The binder in this design run covered a largely helical surface of its target, bordered by loops and strand residues, where hydrophobic side chains lay among polar and charged ones. The target was a putative recombination protein RecR from the Bacillus cereus group, and the binder was a nanobody.

Target sequence: MTCTECTRKEIKTNVKKDELIFTNVPANICTVCNELNFNFRDQLIMEHYSKLERVNPGEIDFADVELAYKTMTIENLIVNSPLQ

Starting nanobody: QVQLQESGGGLVQPGGSLRLSCAASGFTVSKYDMSWVRQAPGEGREWVSGINAETGSRDYADSVKGRFTIARDNVKNTLYLLMDSLKSDDTAVYYCAKIEFTSSGRRYPPPISWGQGTQVTVSS

Here is the predicted structure of the unmutated complex.
């Protein structure tokens, strides 16, 4: 059954990546089927951060991580990527 | 080995619809973050839509929200962009992109593989 009558609510939730738990991550949830959607940029930030060398395990507030990435737009990440 | 081949572009009247396809080989589409990016004549590239591999979450640029839908077909190993209510501003070459984060914790930005693009023209 598709979630065609879904009213979505904005929430903050935890996201676990390996040994990291990102807290206060923005998401929206369908109030009918409980499906979560995340912002694509936020997902890229978490993926990049979790793969940095010497990241300590544990909880980290996503707001703090996002500040370090505040100049990282999807367009800067994807469109302006150097050829590698 | 990694190849991305876009298709499905063409000439369409305003209000029309198109479905773009990005056939992938050399990797499994569902295992990577994928995006559509477009470039209008004389302009820079603009991100259009993306789908996260792990969560399946989809996201869209504000300029296309409610009109475009990103989807993937794991049987055909193909990424789609379903475009409805097309406007002249949507005229561009559309590219498919594969985003790979390396396991070595190497630097931003991640490696990105691009297709050759497919032309969409919305005539006024």
């Amino acid at each position: 059954m598709t979630c065609t009558e879904c009213t979505r609510k904005e929430i903050k939730t935890n996201v676990k990546k390996d040994e990291l738990i990102f807290t206060n991550v923005p998401a929206n949830i369908c109030t009918v089927c409980n499906e979560l959607n995340f912002n694509f940029r936020d997902q890229l930030i978490m993926e990049h951060y979790s793969k940095l060398e010497r990241v300590n395990p544990g909880e980290i507030d996503f707001a703090d991580v996002e500040l370090a990435y505040k100049t990282m737009t999807i367009e800067n990440l994807i469109v302006n990527s150097p050829l590698q | 080995q990694v190849q991305l081949q876009e298709s499905g572009g063409g000439l369409v009247q305003p209000g029309g619809s198109l479905r773009l396809s990005c056939a992938a080989s050399g990797f499994t589409v569902s295992k990577y973050d994928m995006s559509w990016v477009r470039q209008a004549p004389g302009e820079g590239r603009e991100w259009v839509s993306g789908i996260n591999a792990e969560t399946g979450s989809r996201d869209y640029a504000d300029s296309v929200k409610g009109r475009f839908t990103i989807a993937r077909d794991n049987v055909k190993n193909t990424l789609y962009l379903l475009m409805d209510s097309l406007k002249s501003d949507d005229t561009a070459v559309y590219y498919c992109a594969k985003i790979e984060f390396t396991s070595s914790g190497r630097r931003y930005p991640p490696p990105i593989s691009w297709g050759q693009g497919t032309q969409v023209t919305v005539s006024s």

All structures and binding effects here are computed estimates that experiments would have to confirm. Numbering is sequential along each chain and follows no antibody scheme. Each round mutated the baseline, the best nanobody so far, in its complementarity-determining regions (CDRs).

In round 1, the CDR3 variant p.Phe101Tyr, p.Gly105Arg and p.Pro109Met was built from the starting baseline, and it was predicted to be the weaker binder. Neither design had a dependable position on the target, so contacts could not explain the difference.

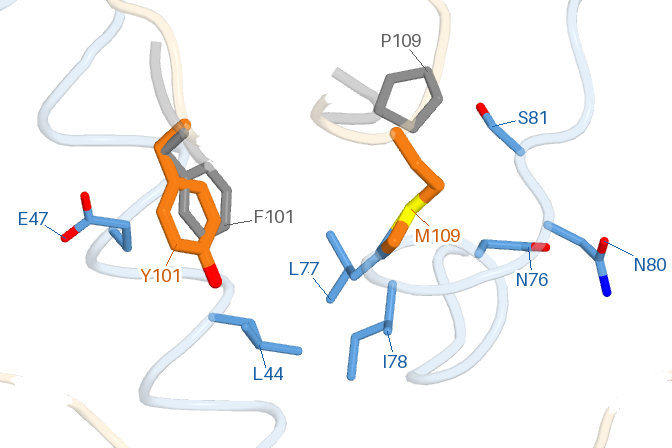
The p.Phe101Tyr and p.Pro109Met mutations, with old side chains gray, new ones orange, and target residues including Leu44, Glu47 and Leu77 blue. Only one of the repeated predictions is pictured each time, with dashes for its possible hydrogen bonds; the discussion ignores those that don't recur across predictions.

In round 2, p.Asn52Phe and p.Ser57Leu in CDR2, with p.Tyr108Val in CDR3, likely made the nanobody a looser binder than the baseline. CDR2 became more hydrophobic, but the binding mode remained unresolved.

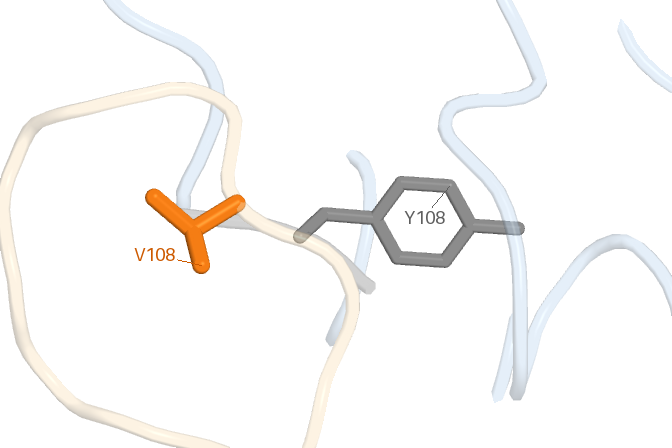
The p.Tyr108Val mutation, with the old binder overlaid on the new pose and no target residue near enough to draw.

In round 3, predicted binding with p.Ser57Asn in CDR2 and p.Ser103Tyr in CDR3 trailed the baseline. Two serines gave way to larger side chains, again without trustworthy contacts to interpret.

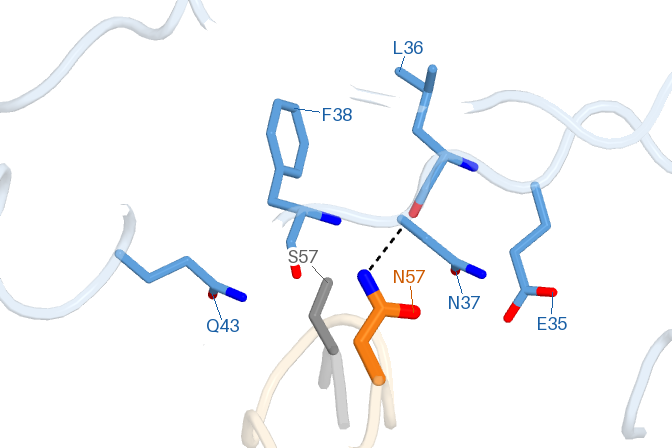
The p.Ser57Asn mutation with target residues including Asn37, Phe38 and Gln43.

The round 4 variant, p.Asp59Asn in CDR2 with p.Tyr108Pro in CDR3, was expected to bind less strongly. It removed a charge and constrained the backbone, but its placement was too uncertain to suggest a cause. The starting design remained the baseline.

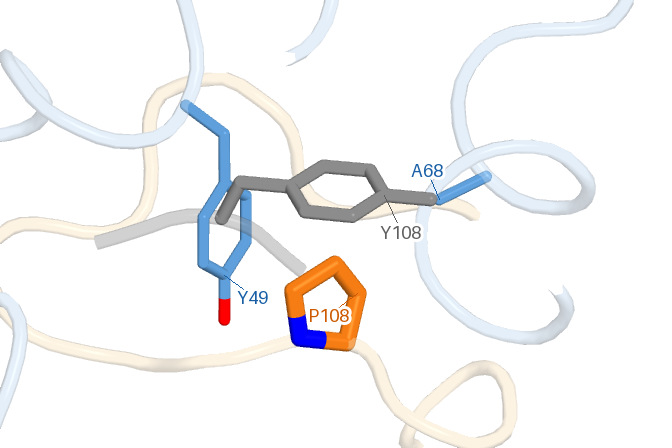
The p.Tyr108Pro mutation with target Tyr49 and Ala68, the old binder overlaid on the new pose.

Round 5 introduced p.Asp33Asn in CDR1 and p.Ser104Asp in CDR3, and this variant was predicted to be the stronger binder. A credible pose emerged, with Asn33 resting against target Phe40 and Leu44 and hydrogen bonding to target Glu47. Asp104 only grazed target Lys51 and Glu53. Exchanging an acid for an amide plausibly removed repulsion from that Glu47 and supplied a hydrogen bond donor, although neither mutation was tested alone. Both were carried forward.

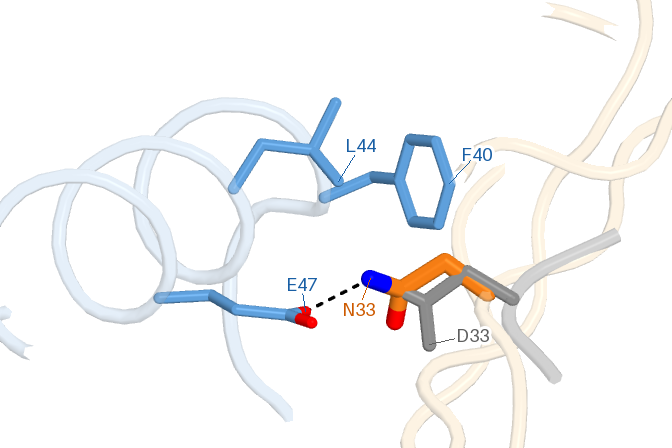
The p.Asp33Asn mutation with target Phe40, Leu44 and Glu47.

In round 6, p.Arg58Thr in CDR2 and p.Phe101Tyr in CDR3 made modelled binding far looser. Arg58 had only skimmed the target, whereas Phe101 had nestled against target Leu44, Glu47, His48, Lys51 and Met72. An added hydroxyl might be hard to accommodate there, but the variant could not be placed reliably enough to tell.

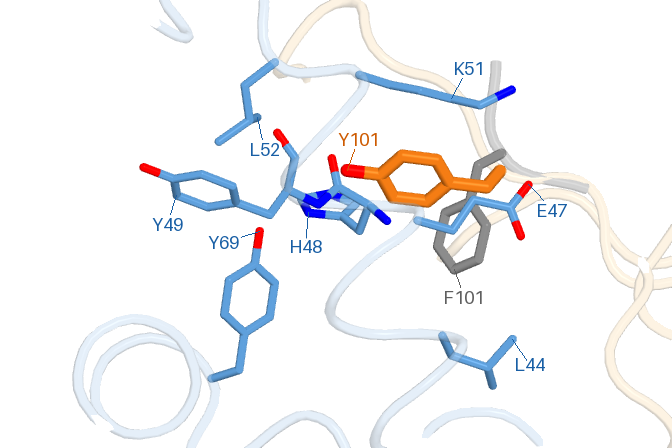
The p.Phe101Tyr mutation overlaid on the earlier pose, with target residues including Leu44, Glu47 and His48.

In round 7, predicted binding with p.Ala53Gly and p.Ser57Asn in CDR2 and p.Pro111Arg in CDR3 far surpassed the baseline. Asn57 kept serine's packing and backbone hydrogen bond with target Phe38, and its longer side chain also reached target Asn37 and Gln43. Position 53 still made no consistent contact, while Arg111 newly brushed target Ser81. Some contacts with target Met72 and Ser81 were lost elsewhere. Asn57 had appeared in the unsuccessful round 3, so any benefit probably depended on the surrounding sequence. All three mutations joined the baseline.

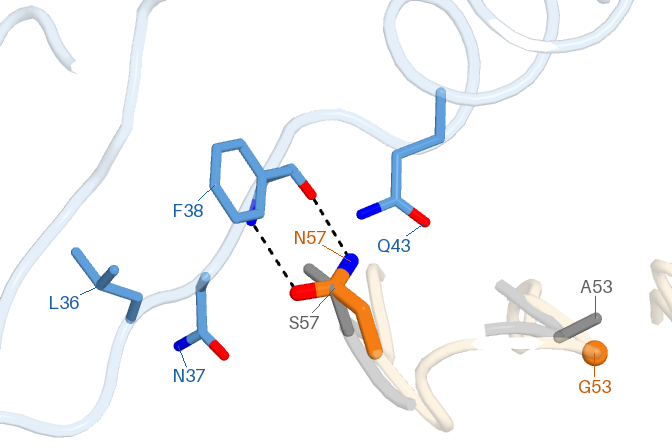
The p.Ser57Asn and p.Ala53Gly mutations with target Leu36, Asn37, Phe38 and Gln43.

The round 8 variant, with the reversions p.Asn33Asp and p.Asn57Ser, was expected to bind much less strongly. It had no well-defined pose. Returning an acid beside target Glu47 and shortening the side chain that had reached target Gln43 could both have contributed.

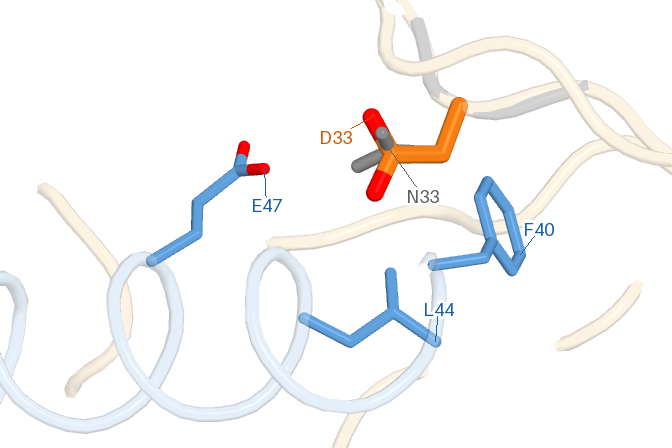
The p.Asn33Asp mutation overlaid on the earlier pose, with target Phe40, Leu44 and Glu47.

Round 9 combined p.Asn57Ile in CDR2 with p.Ile99Val and p.Pro109Ile in CDR3, giving a far weaker predicted binder. Its placement became uncertain. Isoleucine lacks the amide of Asn57, and valine shortened a side chain that had met target Phe40 and Leu44. Pro109 had only grazed target Leu77, though it might have shaped the loop.

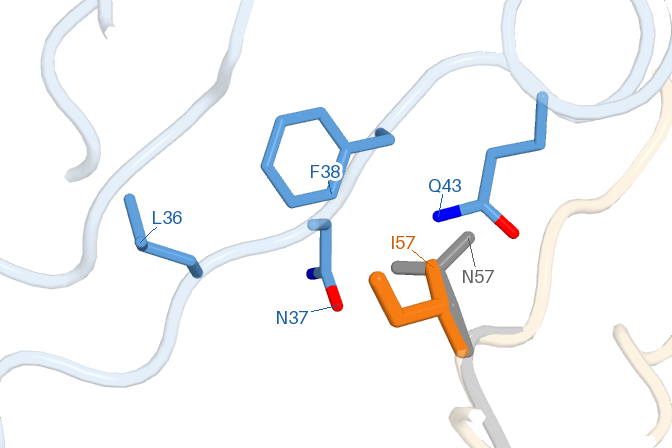
The p.Asn57Ile mutation overlaid on the earlier pose, with target residues including Phe38 and Gln43.

In round 10, p.Val29Phe and p.Asn33Asp in CDR1, with p.Phe101Tyr in CDR3, made computed binding much looser. No dependable pose remained. Val29 had made no regular contact, but Asn33 and Phe101 had both engaged target Leu44 and Glu47, making their replacements the likelier causes.

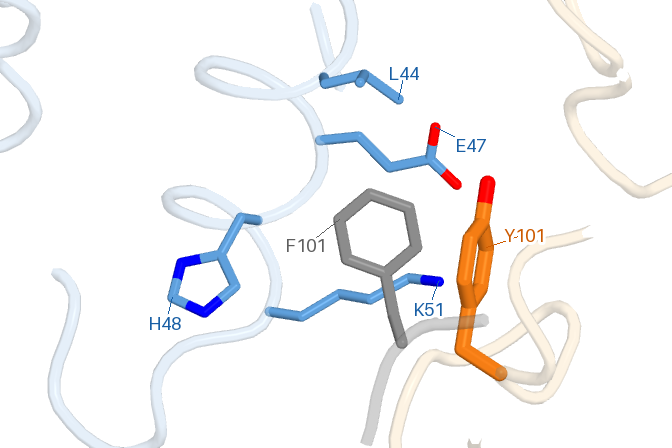
The p.Phe101Tyr mutation overlaid on the earlier pose, with target Leu44, Glu47, His48 and Lys51.

In round 11, predicted binding with p.Arg58Lys in CDR2 and p.Pro109Leu and p.Arg111Tyr in CDR3 fell far behind the baseline. Positions 58 and 109 made only glancing contacts before and after. Tyr111 settled against target Gln84, while framework Trp114 lost its packing with target Ser81. These small changes did not readily explain so large a drop.

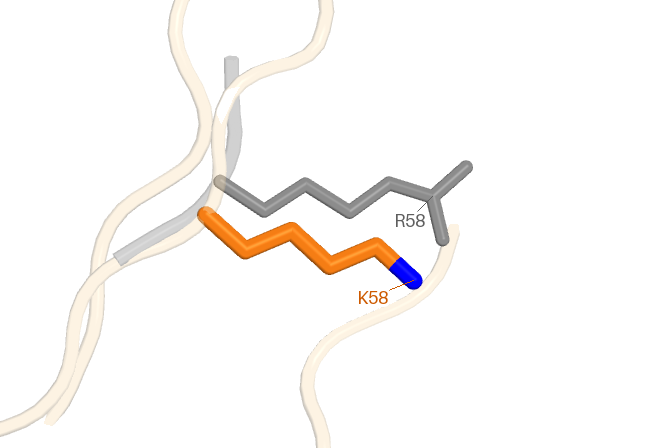
The p.Arg58Lys mutation, with no target residue near enough to draw.

The round 12 variant, p.Ser35Met in CDR1 with p.Thr55Ser in CDR2, was expected to bind more strongly. Ser35 had scarcely reached target Phe40, whereas the longer, hydrophobic methionine lay against it. Binder positions 55 and 52 lost hydrogen bonds to target Gln43, and Asn57 lost packing with target Asn37. However, binder Asn52 now pressed against target Phe40 and hydrogen bonded to its backbone. Better enclosure of that phenylalanine may have outweighed the losses. Both mutations were kept.

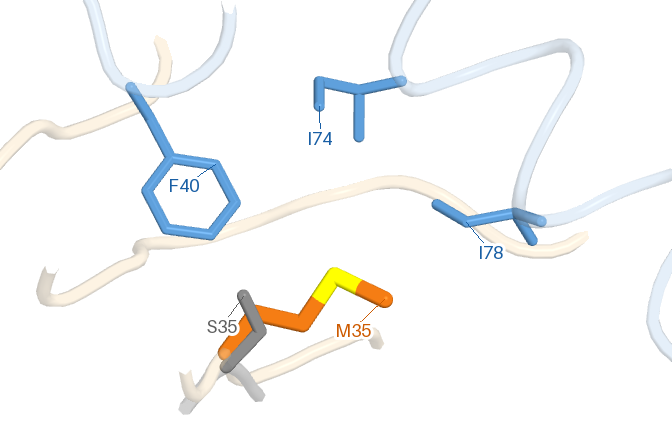
The p.Ser35Met mutation with target Phe40, Ile74 and Ile78.

Round 13 built p.Ile99Trp and p.Arg106Met into CDR3, producing a much weaker predicted binder. Position 99 exchanged target Phe40 for Leu44 and Leu77, and the previously unengaged position 106 reached target Leu52. Binder Phe101 lost target Leu44, suggesting that the bulky tryptophan had displaced a useful neighbor.

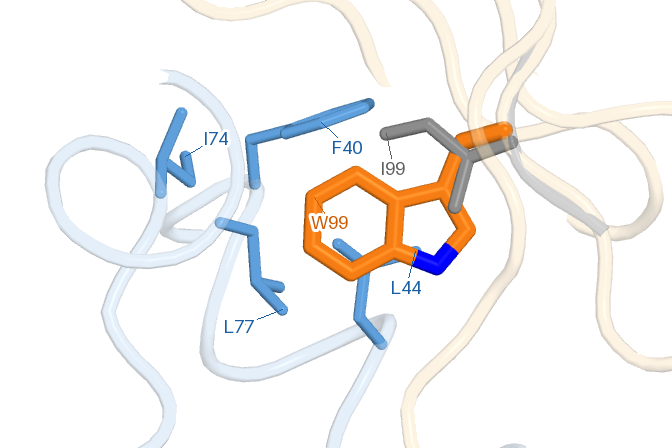
The p.Ile99Trp mutation with target Phe40, Leu44, Ile74 and Leu77.

In round 14, p.Ser55Tyr in CDR2 and p.Arg107Thr in CDR3 left modelled binding neither tighter nor looser. Ser55 had brushed target Gln43, while tyrosine leaned on target Phe38 and hydrogen bonded to the backbone of target Leu36. Position 107 still skimmed target His48. Binder Ile99 gained target Leu44, but binder Glu54 lost its salt bridge to target Lys17, perhaps cancelling the gains. The baseline stood.

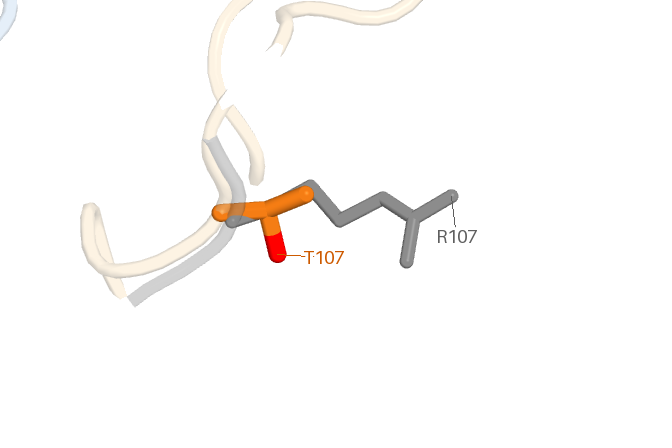
The p.Arg107Thr mutation, with no target residue close enough to show.

In round 15, predicted binding with the reversions p.Ser55Thr, p.Asn57Ser and p.Asp104Ser trailed the baseline. Thr55 gained a hydrogen bond to target Gln43, as did binder Ser57 and Arg58 to target Asn37, while position 104 stayed peripheral. Yet position 57 lost its packing with target Phe38 and Gln43, and binder Asn52 let go of target Phe40. The new hydrogen bonds apparently did not compensate.

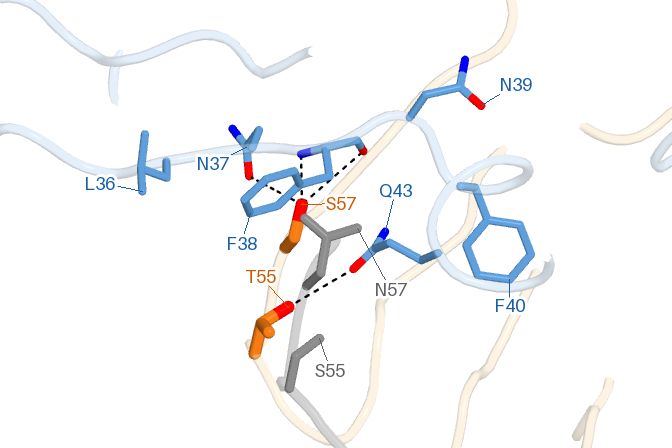
The p.Asn57Ser and p.Ser55Thr mutations with target residues including Asn37, Phe38, Phe40 and Gln43.

The round 16 variant, p.Arg58Asn in CDR2 with p.Arg107Leu in CDR3, was expected to bind about as strongly as the baseline. Position 58 still grazed target Asn37 and Phe38. Leu107 turned a light touch on target His48 into packing with it and target Tyr69, without evident benefit. Neither mutation was retained.

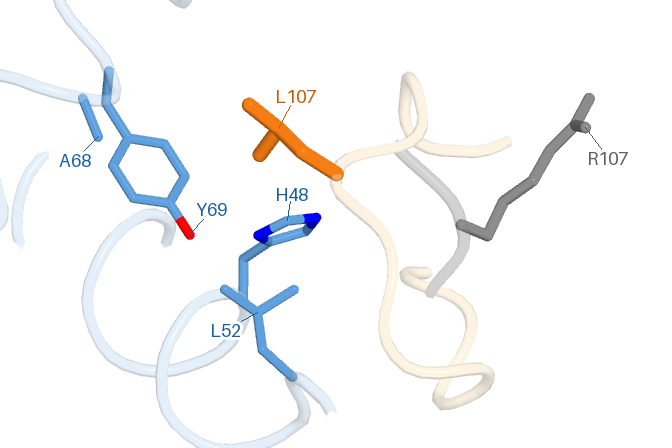
The p.Arg107Leu mutation with target residues including His48 and Tyr69, the old binder overlaid on the new pose.

Round 17 introduced p.Asn57Gln in CDR2 and p.Phe101Leu in CDR3, and this variant was predicted to be far weaker. The pose shifted. Gln57 lost steady contact, and position 101 left target Leu44, His48 and Met72 for Leu52. Binder Met35 and Asn52 both lost target Phe40. Each mutation preserved chemical class, so length and shape probably mattered at one or both sites.

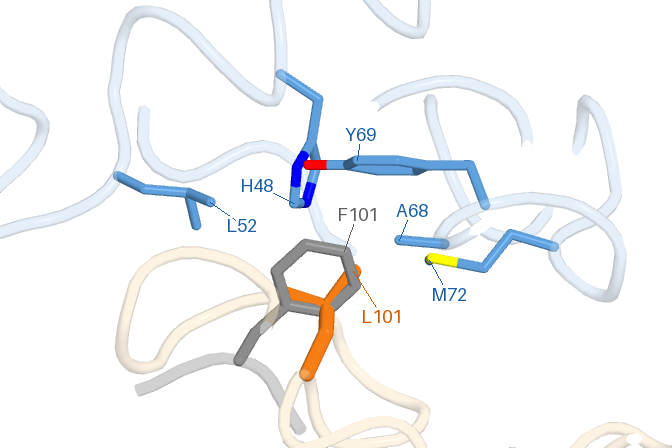
The p.Phe101Leu mutation with target residues including His48, Leu52 and Met72, the old binder overlaid on the new pose.

In round 18, p.Ile99Val and p.Tyr108Leu in CDR3 left computed binding about unchanged. Position 99 traded target Phe40 for Leu44, and position 108 traded target Met72 for His48 and Tyr69. The smaller hydrophobic residues apparently found comparable packing, which suggested that Val99 alone had not caused the loss in round 9. Neither was carried forward.

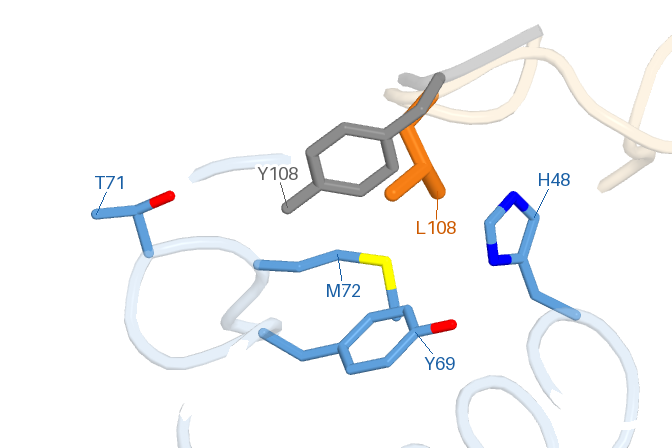
The p.Tyr108Leu mutation with target His48, Tyr69, Thr71 and Met72.

The best design overall came from round 12, carrying p.Asp33Asn, p.Ser35Met, p.Ala53Gly, p.Thr55Ser, p.Ser57Asn, p.Ser104Asp and p.Pro111Arg. It was predicted to bind far better than the start, through a confidently modelled interface.

Final nanobody: QVQLQESGGGLVQPGGSLRLSCAASGFTVSKYNMMWVRQAPGEGREWVSGINGESGNRDYADSVKGRFTIARDNVKNTLYLLMDSLKSDDTAVYYCAKIEFTSDGRRYPPRISWGQGTQVTVSS

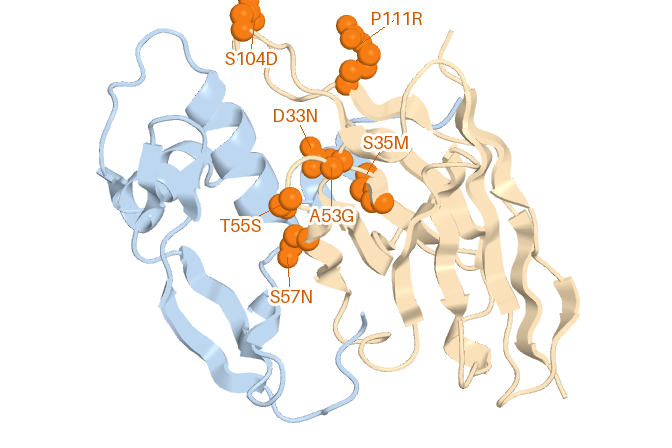
The whole final complex, with the target pale blue, the binder pale orange and side chains differing from the start as orange spheres.

The predictions favored a binder that surrounded target Phe40, here with Asn33, Met35, Trp47, Asn52, Asp59 and Ile99. The binder's framework also carried part of the interface, with Val37, Arg45, Tyr95 and Trp114 covering target Ile78 and Leu83 between them, although these positions were never varied.

Because mutations always came in groups, individual preferences remained inferences. They pointed to a neutral amide at binder position 33 facing target Glu47, a long hydrophobic side chain at 35, asparagine at 57 beside target Phe38 and Gln43, a modest aliphatic residue at 99, and phenylalanine at 101 against target Leu44 and His48. They argued against an acid at 33, tryptophan at 99, tyrosine or leucine at 101, and extra peripheral contacts gained at the expense of packing around target Phe38 and Phe40.